Designing an antibody Fv against a MarR-type helix-turn-helix protein

An arginine stands on a loop of the target, an HTH MarR-type domain-containing protein, and both chains of the starting antibody reach toward it. Beside it lie charged helices and a second, glycine-rich loop.

Target: MTEDPVDRIVLQWRRERPDLDPSPMGIFGRIYRIARLMGDRMEEVHGAHGLGRGEFDVLATLRRAGEPYTLSPKAITATLMLTSGGMTGRLDRLERAALIVRAPDPDDRRALRVSLTAQGLQVIDEAVAAGLGPQHEALAALPEEDRERLGALLRTLLGELE

Starting Fv: VH: EVQLVESGGGLVQPGGSLRLSCAASGFTLKYDRMTWVRQAPGKGLEWVSYINMSGRLTYYADSVKGRFTISRDNSKNTLYLQMNSLRAEDTAVYYCARDEDFFGVYWLDVWGQGTLVTVSS VL: DIQMTQSPSSLSASVGDRVTITCQASQDIDTELNWYQQKPGKAPKLLIYDASKLHTGVPSRFSGSGSGTDFTFTISSLQPEDIATYYCQQYEDELYTFGQGTKVEIK

Predicted structure:
């Protein structure tokens, strides 16, 4: 059998609702499954660097902001790509691990500023580099032209949904 | 039809070992993260261990860390829990569960019926 | 470890009553909480995920709400088949923890 699990789902819907066109499920079902499998590999990399759920994303967001690697919790939440929950808990664990520090925002006494520590900077730089390996390996089955084409198609689709 | 069936439970003396199995049918285990949860007689649910799809990332509750080992054989569609240095407090029904996820939302959607482990002299 | 404290530990109510169970987390878990039902002698069954979302096939009399540290599970009109123990469970970190459970009985 050459079917993948998404083919199976589409075939089931064709039988149960022959009045519907389930072909979009083929596309989004595979996007979902690829994201799950890739997420699993990234979880392994993050775990090897001592990072729990969503902690990589917090550090990466601070790192991408450039020196002094400092943002408010609100700004961090606004730029996260993959997670919306548990921000306070993630900040608590990262601070306990000495990867970030929190200080009062001098311009808003109700708010905090979150900054990478030197150790936090080292950890995120190593984790980002390590995380690219599995991503390159996953893409190795696609010729360079197809990788570029896939990226462009996903950009178009993402733009329609935002 | 999606099912999980646990086996390998039984009576064992303190200090002994058991290996539990969890056989999956109706789905391919390698695409799923898996979890063991236990329930002592008359007590609540207690999470025991987690394993990712590849089997290379594992987590354990403090109560079992160092004594229990979770593993999987995706070619046999089977999850395992090796339990060593068993204690009376490990007496429980052990459930395996499929650890479903969707972009950072996690839940246990498929549970087995459980297998009883009794640790008693 | 994130501790989950459920209240009450048990309750008795009549058919048709509104039943409310609370769950308190030891730290902010946003909405990363599930509710399970376990009937006597059976494996647990997911009812509510992500604090408030009904799992497929769950009757609409079940609902969940809350965020942060305080969560509520409600049965709007208790039915005889709802006799069970109910558990909250956090997934904010990798070390999932369950509340102690709430046993619901019919008067």
């Amino acid at each position: 059998m050459t079917e993948d699990p998404v083919d199976r789902i589409v075939l089931q819907w064709r039988r149960e609702r022959p009045d519907l066109d389930p072909s979009p499920m083929g596309i989004f079902g595979r996007i979902y499954r690829i994201a799950r499998l890739m997420g699993d590999r990234m979880e392994e990399v993050h775990g090897a660097h001592g990072l729990g759920r969503g902690e990589f994303d917090v550090l990466a967001t601070l790192r991408r902001a450039g020196e002094p690697y400092t943002l408010s919790p609100k700004a961090i939440t606004a730029t996260l790509m993959l997670t919306s929950g548990g921000m306070t808990g993630r900040l608590d664990r990262l601070e306990r691990a000495a990867l970030i520090v929190r200080a009062p925002d001098p311009d808003d006494r109700r708010a905090l500023r979150v900054s990478l520590t030197a150790q936090g900077l080292q950890v995120i730089d190593e984790a980002v580099a390590a995380g690219l390996g599995p991503q390159h390996e996953a893409l190795a089955a696609l010729p360079e032209e197809d990788r570029e084409r896939l990226g462009a198609l996903l950009r178009t689709l993402l733009g329609e949904l935002e | 039809e999606v099912q999980l069936v646990e086996s390998g439970g039984g009576l064992v003396q303190p200090g002994g070992s058991l290996r539990l199995s969890c056989a999956a049918s109706g789905f391919t285990l390698k695409y799923d993260r898996m979890t063991w949860v236990r329930q002592a007689p008359g007590k609540g649910l207690e999470w025991v261990s987690y394993i990712n799809m590849s089997g290379r990332l594992t987590y354990y509750a403090d109560s079992v860390k160092g004594r229990f080992t979770i593993s999987r054989d995706n070619s046999k569609n089977t999850l395992y829990l090796q339990m060593n240095s068993l204690r009376a407090e490990d007496t429980a029904v052990y459930y395996c569960a499929r650890d479903e996820d969707f972009f950072g939302v996690y839940w246990l959607d498929v549970w087995g019926q459980g297998t009883l482990v009794t640790v008693s002299s | 470890d994130i501790q989950m404290t459920q209240s009450p530990s048990s309750l008795s109510a009549s058919v048709g009553d509104r039943v409310t169970i609370t769950c308190q987390a030891s730290q902010d878990i946003d909405t990363e909480l599930n509710w399970y039902q376990q009937k006597p002698g059976k494996a647990p069954k997911l009812l509510i995920y992500d604090a408030s979302k009904l799992h497929t096939g769950v009757p609409s009399r079940f609902s969940g709400s809350g965020s942060g540290t305080d969560f509520t599970f409600t049965i709007s009109s208790l039915q005889p088949e709802d006799i069970a123990t109910y558990y909250c469970q956090q997934y904010e970190d990798e070390l999932y923890t369950f509340g102690q459970g709430t046993k619901v009985e019919i008067k």

All structures and changes in binding here come from computation, with nothing measured. Numbering is sequential along each chain. Binder residues are marked VH or VL, and unmarked ones, like that arginine, R53, are the target's. Each design is built on and compared with the parent, the best design so far.

Design 1 substitutes D to Q at VH position 101, in CDR-H3. The aspartate forms a salt bridge with R36 and a backbone hydrogen bond to Y32. What does removing its charge do?

Prediction: Binding is improved, and this becomes the parent. The glutamine only grazes R36, so the contacts do not explain the gain.

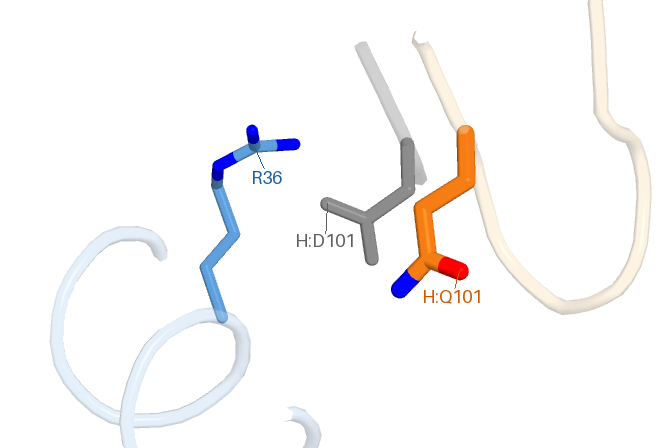
D to Q at VH position 101 beside R36, with the old side chain gray, the new one orange and target residues blue. These views use one predicted model apiece and draw its polar contacts as dashes; the text follows the consensus of the predictions, so the two can differ.

Design 2 has Y to Q at VH position 59, D to S at VL position 28 and E to W at VL position 32. The old residues respectively brush G47, rest against T88 and pair with R90. How does it rank?

Prediction: Far worse, with no reliable bound pose. Trading the acidic partner of R90 for a bulky ring is a plausible cause, though the substitutions cannot be separated.

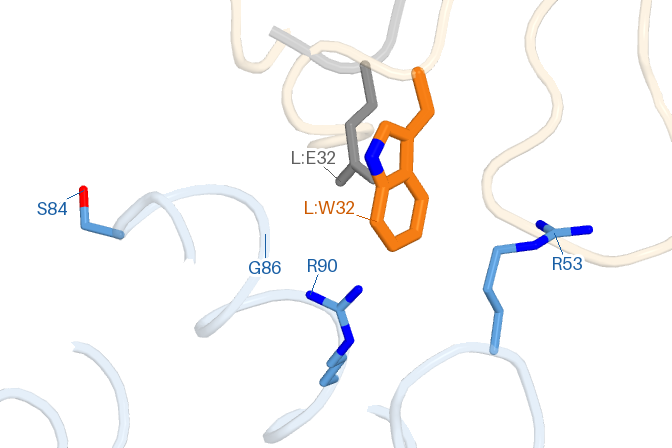
E to W at VL position 32, with R53, S84, G86 and R90.

Design 3 makes N to S at VH position 52, M to I at VH position 53 and Y to R at VL position 91. VH N52 hydrogen-bonds to D40, VH M53 lies against R36 and D40 with a backbone bond to D40, and VL Y91 has a backbone bond to R53. What follows?

Prediction: A much weaker binder is expected, and its placement is uncertain. Serine may fall short of D40, branched isoleucine may fit the helix poorly, and the new arginine may repel R53.

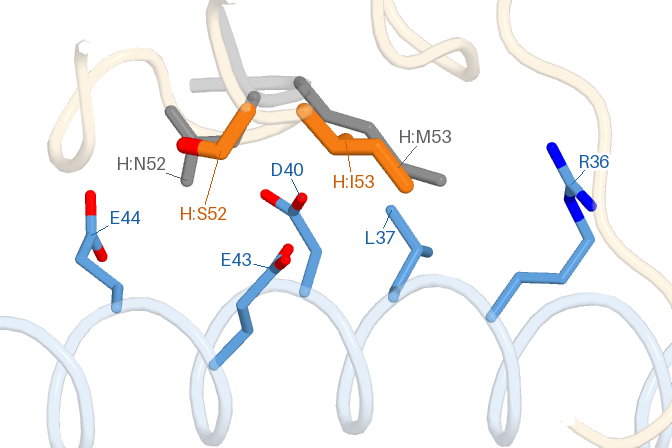
N to S at VH position 52 and M to I at VH position 53, overlaid on the parent's pose near R36, D40 and E44.

Design 4 carries M to S at VH position 53, R to L at VH position 56 and Y to F at VH position 106. The methionine covers R36 and D40, the arginine pairs with E44 near R41, and the tyrosine leans on R53. What happens to binding?

Prediction: It is greatly reduced, and no dependable complex emerges. Losing both methionine packing and a salt bridge could loosen the hold of CDR-H2.

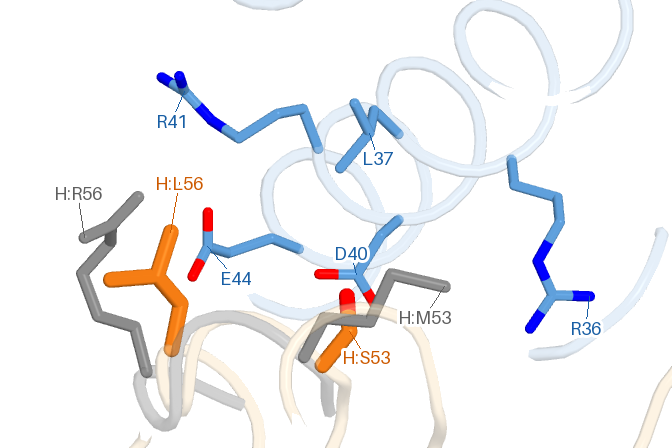
M to S at VH position 53 and R to L at VH position 56, overlaid on the parent's pose near R36, D40 and E44.

Design 5 combines N to R at VH position 52, M to D at VH position 53 and D to Q at VL position 93. The first two contact D40, and the third has a backbone bond to R53. How does it compare?

Prediction: It ranks far worse and cannot be placed with confidence. Arginine might complement D40 but may be too long here, while the new aspartate would bring like charge to it.

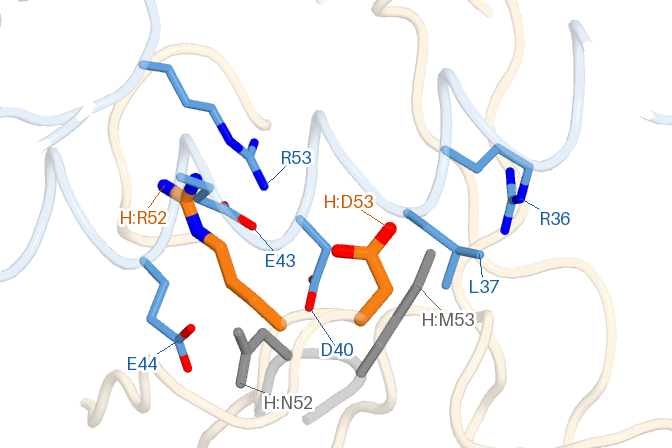
N to R at VH position 52 and M to D at VH position 53, overlaid on the parent's pose near R36, D40 and E44.

Design 6 has N to Y at VH position 52, Y to G at VH position 59 and Y to D at VH position 106. The old residues bond to D40, skim G47 and lie against R53, respectively. What is the effect?

Prediction: The set is predicted to be very harmful, leaving the pose unresolved. Tyrosine may crowd D40, and aspartate offers R53 a charge but no broad face to rest on.

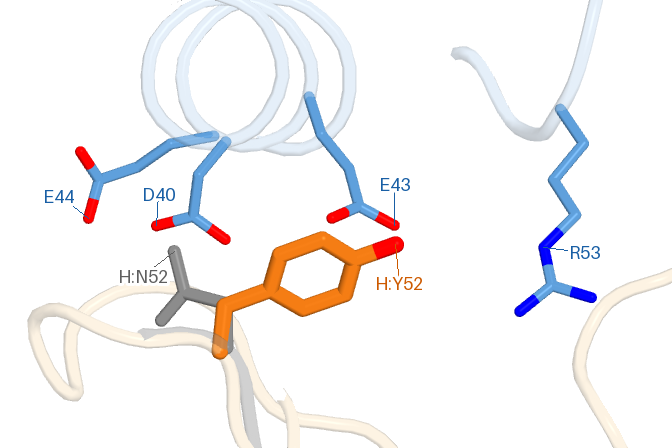
N to Y at VH position 52, overlaid on the parent's pose near D40, E43 and E44.

Design 7 makes G to D at VH position 104, D to G at VL position 30 and D to V at VL position 93. VH G104 has no regular contact, VL D30 sits against G85 and G86, and VL D93 has a backbone bond to R53. Where does it rank?

Prediction: It ranks better, and all three carry forward. VH D104 hydrogen-bonds to S84, VL V93 packs against R93, and VL G30 only skims the glycine-rich loop. Nearby, VL Q27 gains a bond to R93 and VL D28 meets G86, so the smaller residue may let CDR-L1 settle differently.

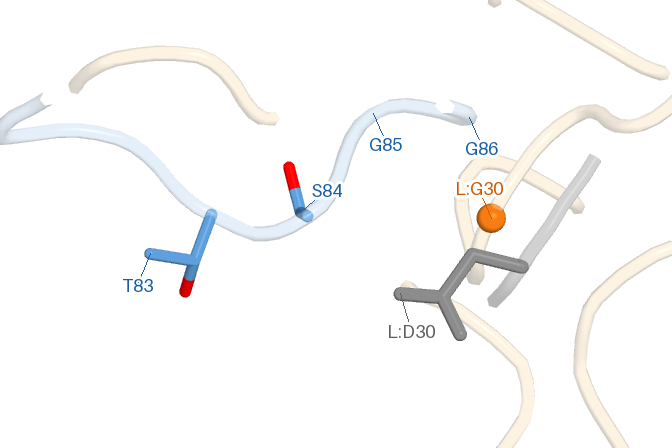
D to G at VL position 30, with T83, S84, G85 and G86.

Design 8 substitutes Q to P at VH position 101, Y to I at VH position 106 and E to R at VL position 32. The glutamine has a backbone bond to R36, the tyrosine rests on R53, and the glutamate contacts S84 and G85 while pairing with R90. Stronger or weaker?

Prediction: A weaker binder is expected. Proline touches R36 without the bond, and isoleucine hardly reaches R53. VL R32 still bonds to S84 but puts positive charge beside R90, a likely penalty.

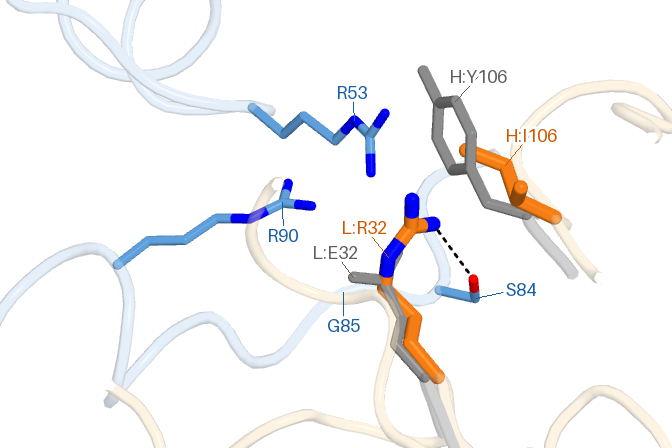
E to R at VL position 32 and Y to I at VH position 106, with R53, S84, G85 and R90.

Design 9 has D to E at VH position 32, D to F at VH position 104 and E to D at VL position 94. The first pairs with R36, the second bonds to S84, and the third bonds to the R53 backbone while sitting near E43. What results?

Prediction: Binding is essentially unchanged, so the parent stays. VH E32 keeps the R36 bridge, VH F104 gives up the S84 bonds, and VL D94, still near E43, forms a bridge with R53. Gain and loss may cancel.

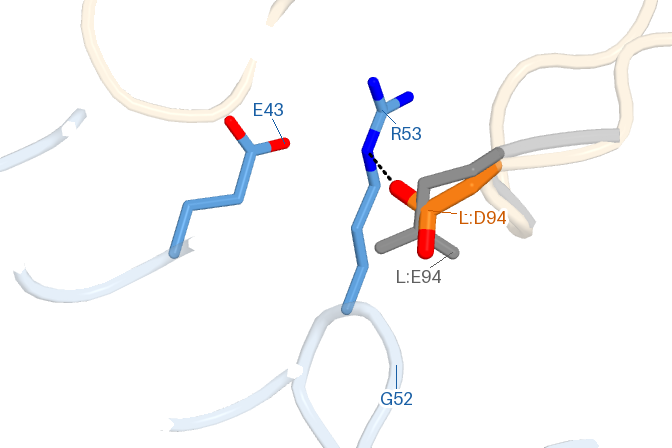
E to D at VL position 94, with E43, G52 and R53.

Design 10 makes S to R at VH position 54. The serine hydrogen-bonds to E44 and, through the backbone, to D40. How does a long, basic side chain fare?

Prediction: It is predicted to strengthen binding and is kept. VH R54 forms a salt bridge with E44, while VH R56 loses its own. It also packs against R41, and the added contact apparently outweighs their like charges.

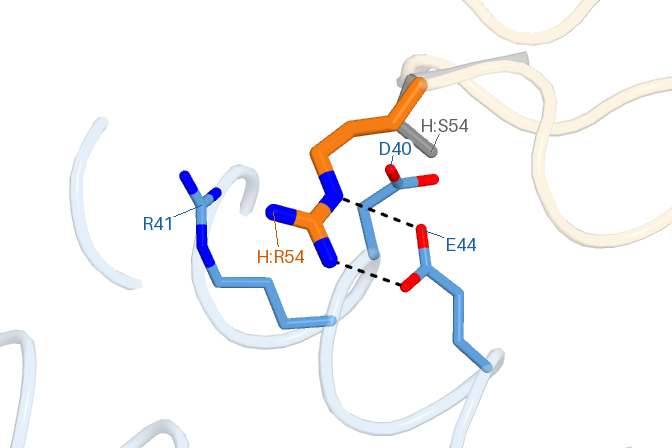
S to R at VH position 54, with D40, R41 and E44.

Design 11 makes Y to T at VH position 31, where the tyrosine packs against L37 and has a backbone bond to R36. Does the ring matter?

Prediction: The design ranks about level, and the parent is retained. Threonine loses the L37 contact but keeps the backbone bond, suggesting that the ring adds little.

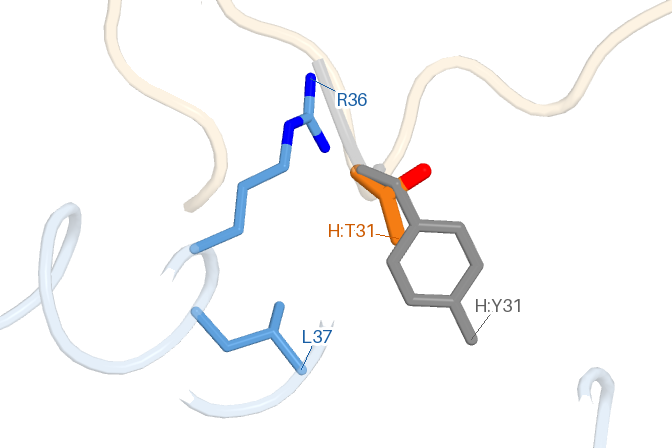
Y to T at VH position 31, with R36 and L37.

Design 12 carries D to Y at VH position 32, T to S at VL position 31 and E to H at VL position 94. The aspartate pairs with R36, the threonine shares a backbone bond with S84, and the glutamate contacts G52 and R53 close to E43. What is the net effect?

Prediction: Binding is improved, giving a new parent. VH Y32 scarcely meets R36, and VL S31 keeps the backbone bond. VL H94 hydrogen-bonds to E43 and still touches R53. Replacing repulsion with a bond could explain the gain, though that substitution is not isolated.

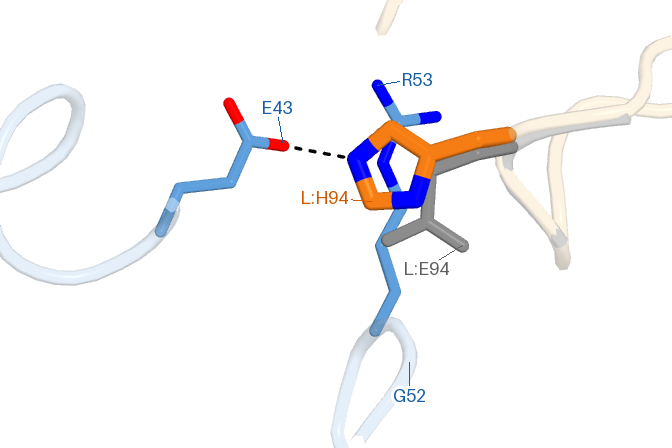
E to H at VL position 94, with E43, G52 and R53.

Design 13 combines Y to T at VH position 31, Y to R at VH position 50 and Y to R at VL position 96. The first tyrosine contacts R36 and L37, while the others hydrogen-bond to E43 and R53, respectively. How does it rank?

Prediction: Better, and all three are adopted. VH T31 keeps both contacts, but neither arginine touches the target consistently. Elsewhere VH F103 meets Y32, VH D104 gains a backbone bond to R53 and VL D28 bonds to the G89 backbone, while several other bonds disappear. The contacts offer no clear explanation.

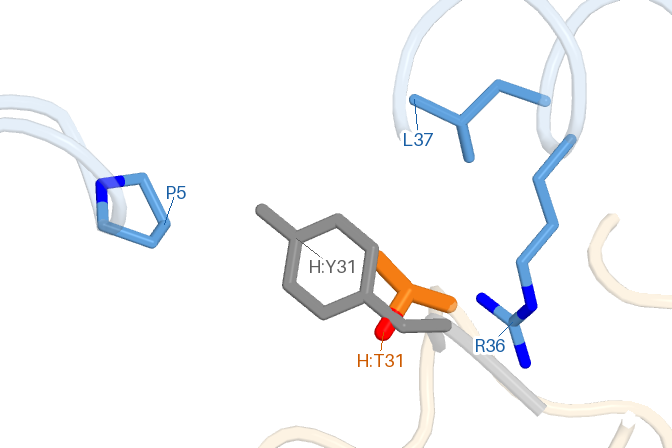
Y to T at VH position 31, with P5, R36 and L37.

Design 14 has Y to D at VH position 32, R to S at VH position 54 and D to N at VH position 104. The tyrosine grazes R36, the arginine packs against R41 and pairs with E44, and the aspartate has a backbone bond to R53. What happens?

Prediction: Binding is sharply reduced, although VH D32 restores a bridge to R36. VH S54 keeps only a hydrogen bond to E44, and VH N104 makes just glancing contacts. Undoing the gain of design 10 probably contributes.

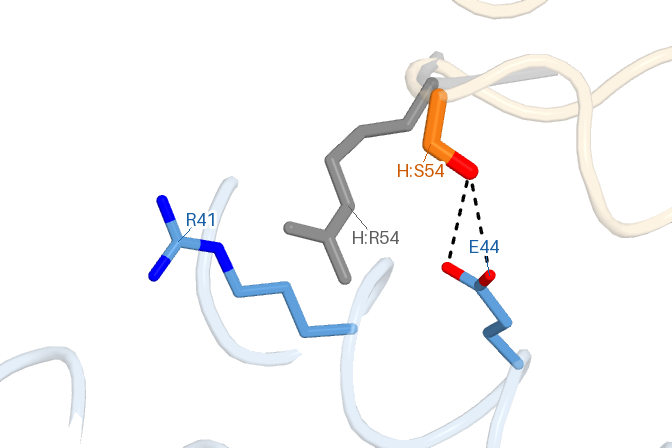
R to S at VH position 54, with R41 and E44.

Design 15 makes R to K at VH position 56, G to S at VL position 30 and Y to T at VL position 91. The arginine rests against E44, the glycine skims S84 to G86, and the tyrosine has a backbone bond to R53. How does it compare?

Prediction: It ranks far worse. Lysine still meets E44 and serine packs against G85, but VL T91 loses touch with the target, and VL D28 loses its bonds to the T88 and G89 backbone. A displaced VL may be responsible.

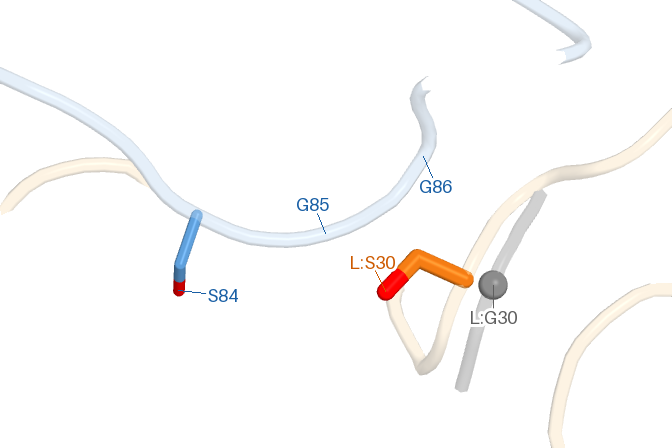
G to S at VL position 30, with S84, G85 and G86.

Design 16 substitutes T to M at VH position 31, N to R at VH position 52 and M to G at VH position 53. The threonine contacts R36 and L37, the asparagine bonds to D40 and E44, and the methionine covers R36 and D40. What is the outcome?

Prediction: A far weaker binder is expected, with no trustworthy pose. Arginine may again be too long, and glycine leaves no side chain against the helix.

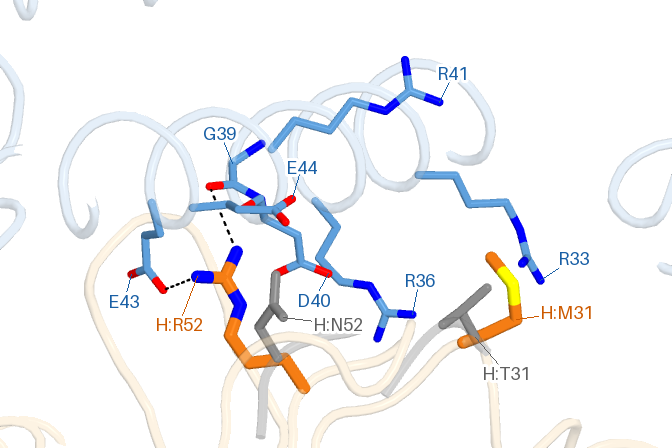
N to R at VH position 52 and T to M at VH position 31, with R36, D40, E43 and E44.

The best overall is design 13, which ranks far better than the start and has a confidently modelled interface.

Its sequence: VH: EVQLVESGGGLVQPGGSLRLSCAASGFTLKTYRMTWVRQAPGKGLEWVSRINMRGRLTYYADSVKGRFTISRDNSKNTLYLQMNSLRAEDTAVYYCARDEQFFDVYWLDVWGQGTLVTVSS VL: DIQMTQSPSSLSASVGDRVTITCQASQDIGSELNWYQQKPGKAPKLLIYDASKLHTGVPSRFSGSGSGTDFTFTISSLQPEDIATYYCQQYEVHLRTFGQGTKVEIK

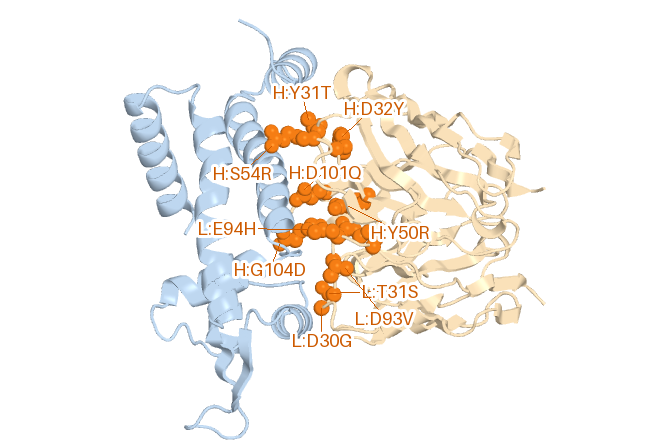
The whole final complex, target pale blue and binder pale orange, with side chains that differ from the start as orange spheres.

On the helix bearing D40, E43 and E44, the predictions favor hydrogen-bond donors and basic residues: VH R33, N52 and R54, with the flexible VH M53 packed alongside. Every design altering VH position 52 or 53 loses its pose, though always with other substitutions present. Near E43, histidine at VL position 94 appears preferable to an acid. R36 keeps one acidic partner, VH E100, and further salt bridges to it seem dispensable.

Around R53, the predictions favor keeping VH Y106, VH D104 and VL Y91. R90 and R93 are matched by the acids VL E32 and E92, while glycine at VL position 30 and the bonds from VL D28 suit the glycine-rich loop and its adjoining helix. Much of this rests on grouped substitutions, but the changes to avoid appear to be bulk or positive charge at VL position 32, loss of the tyrosines beside R53, and disturbance of the asparagine and methionine over D40.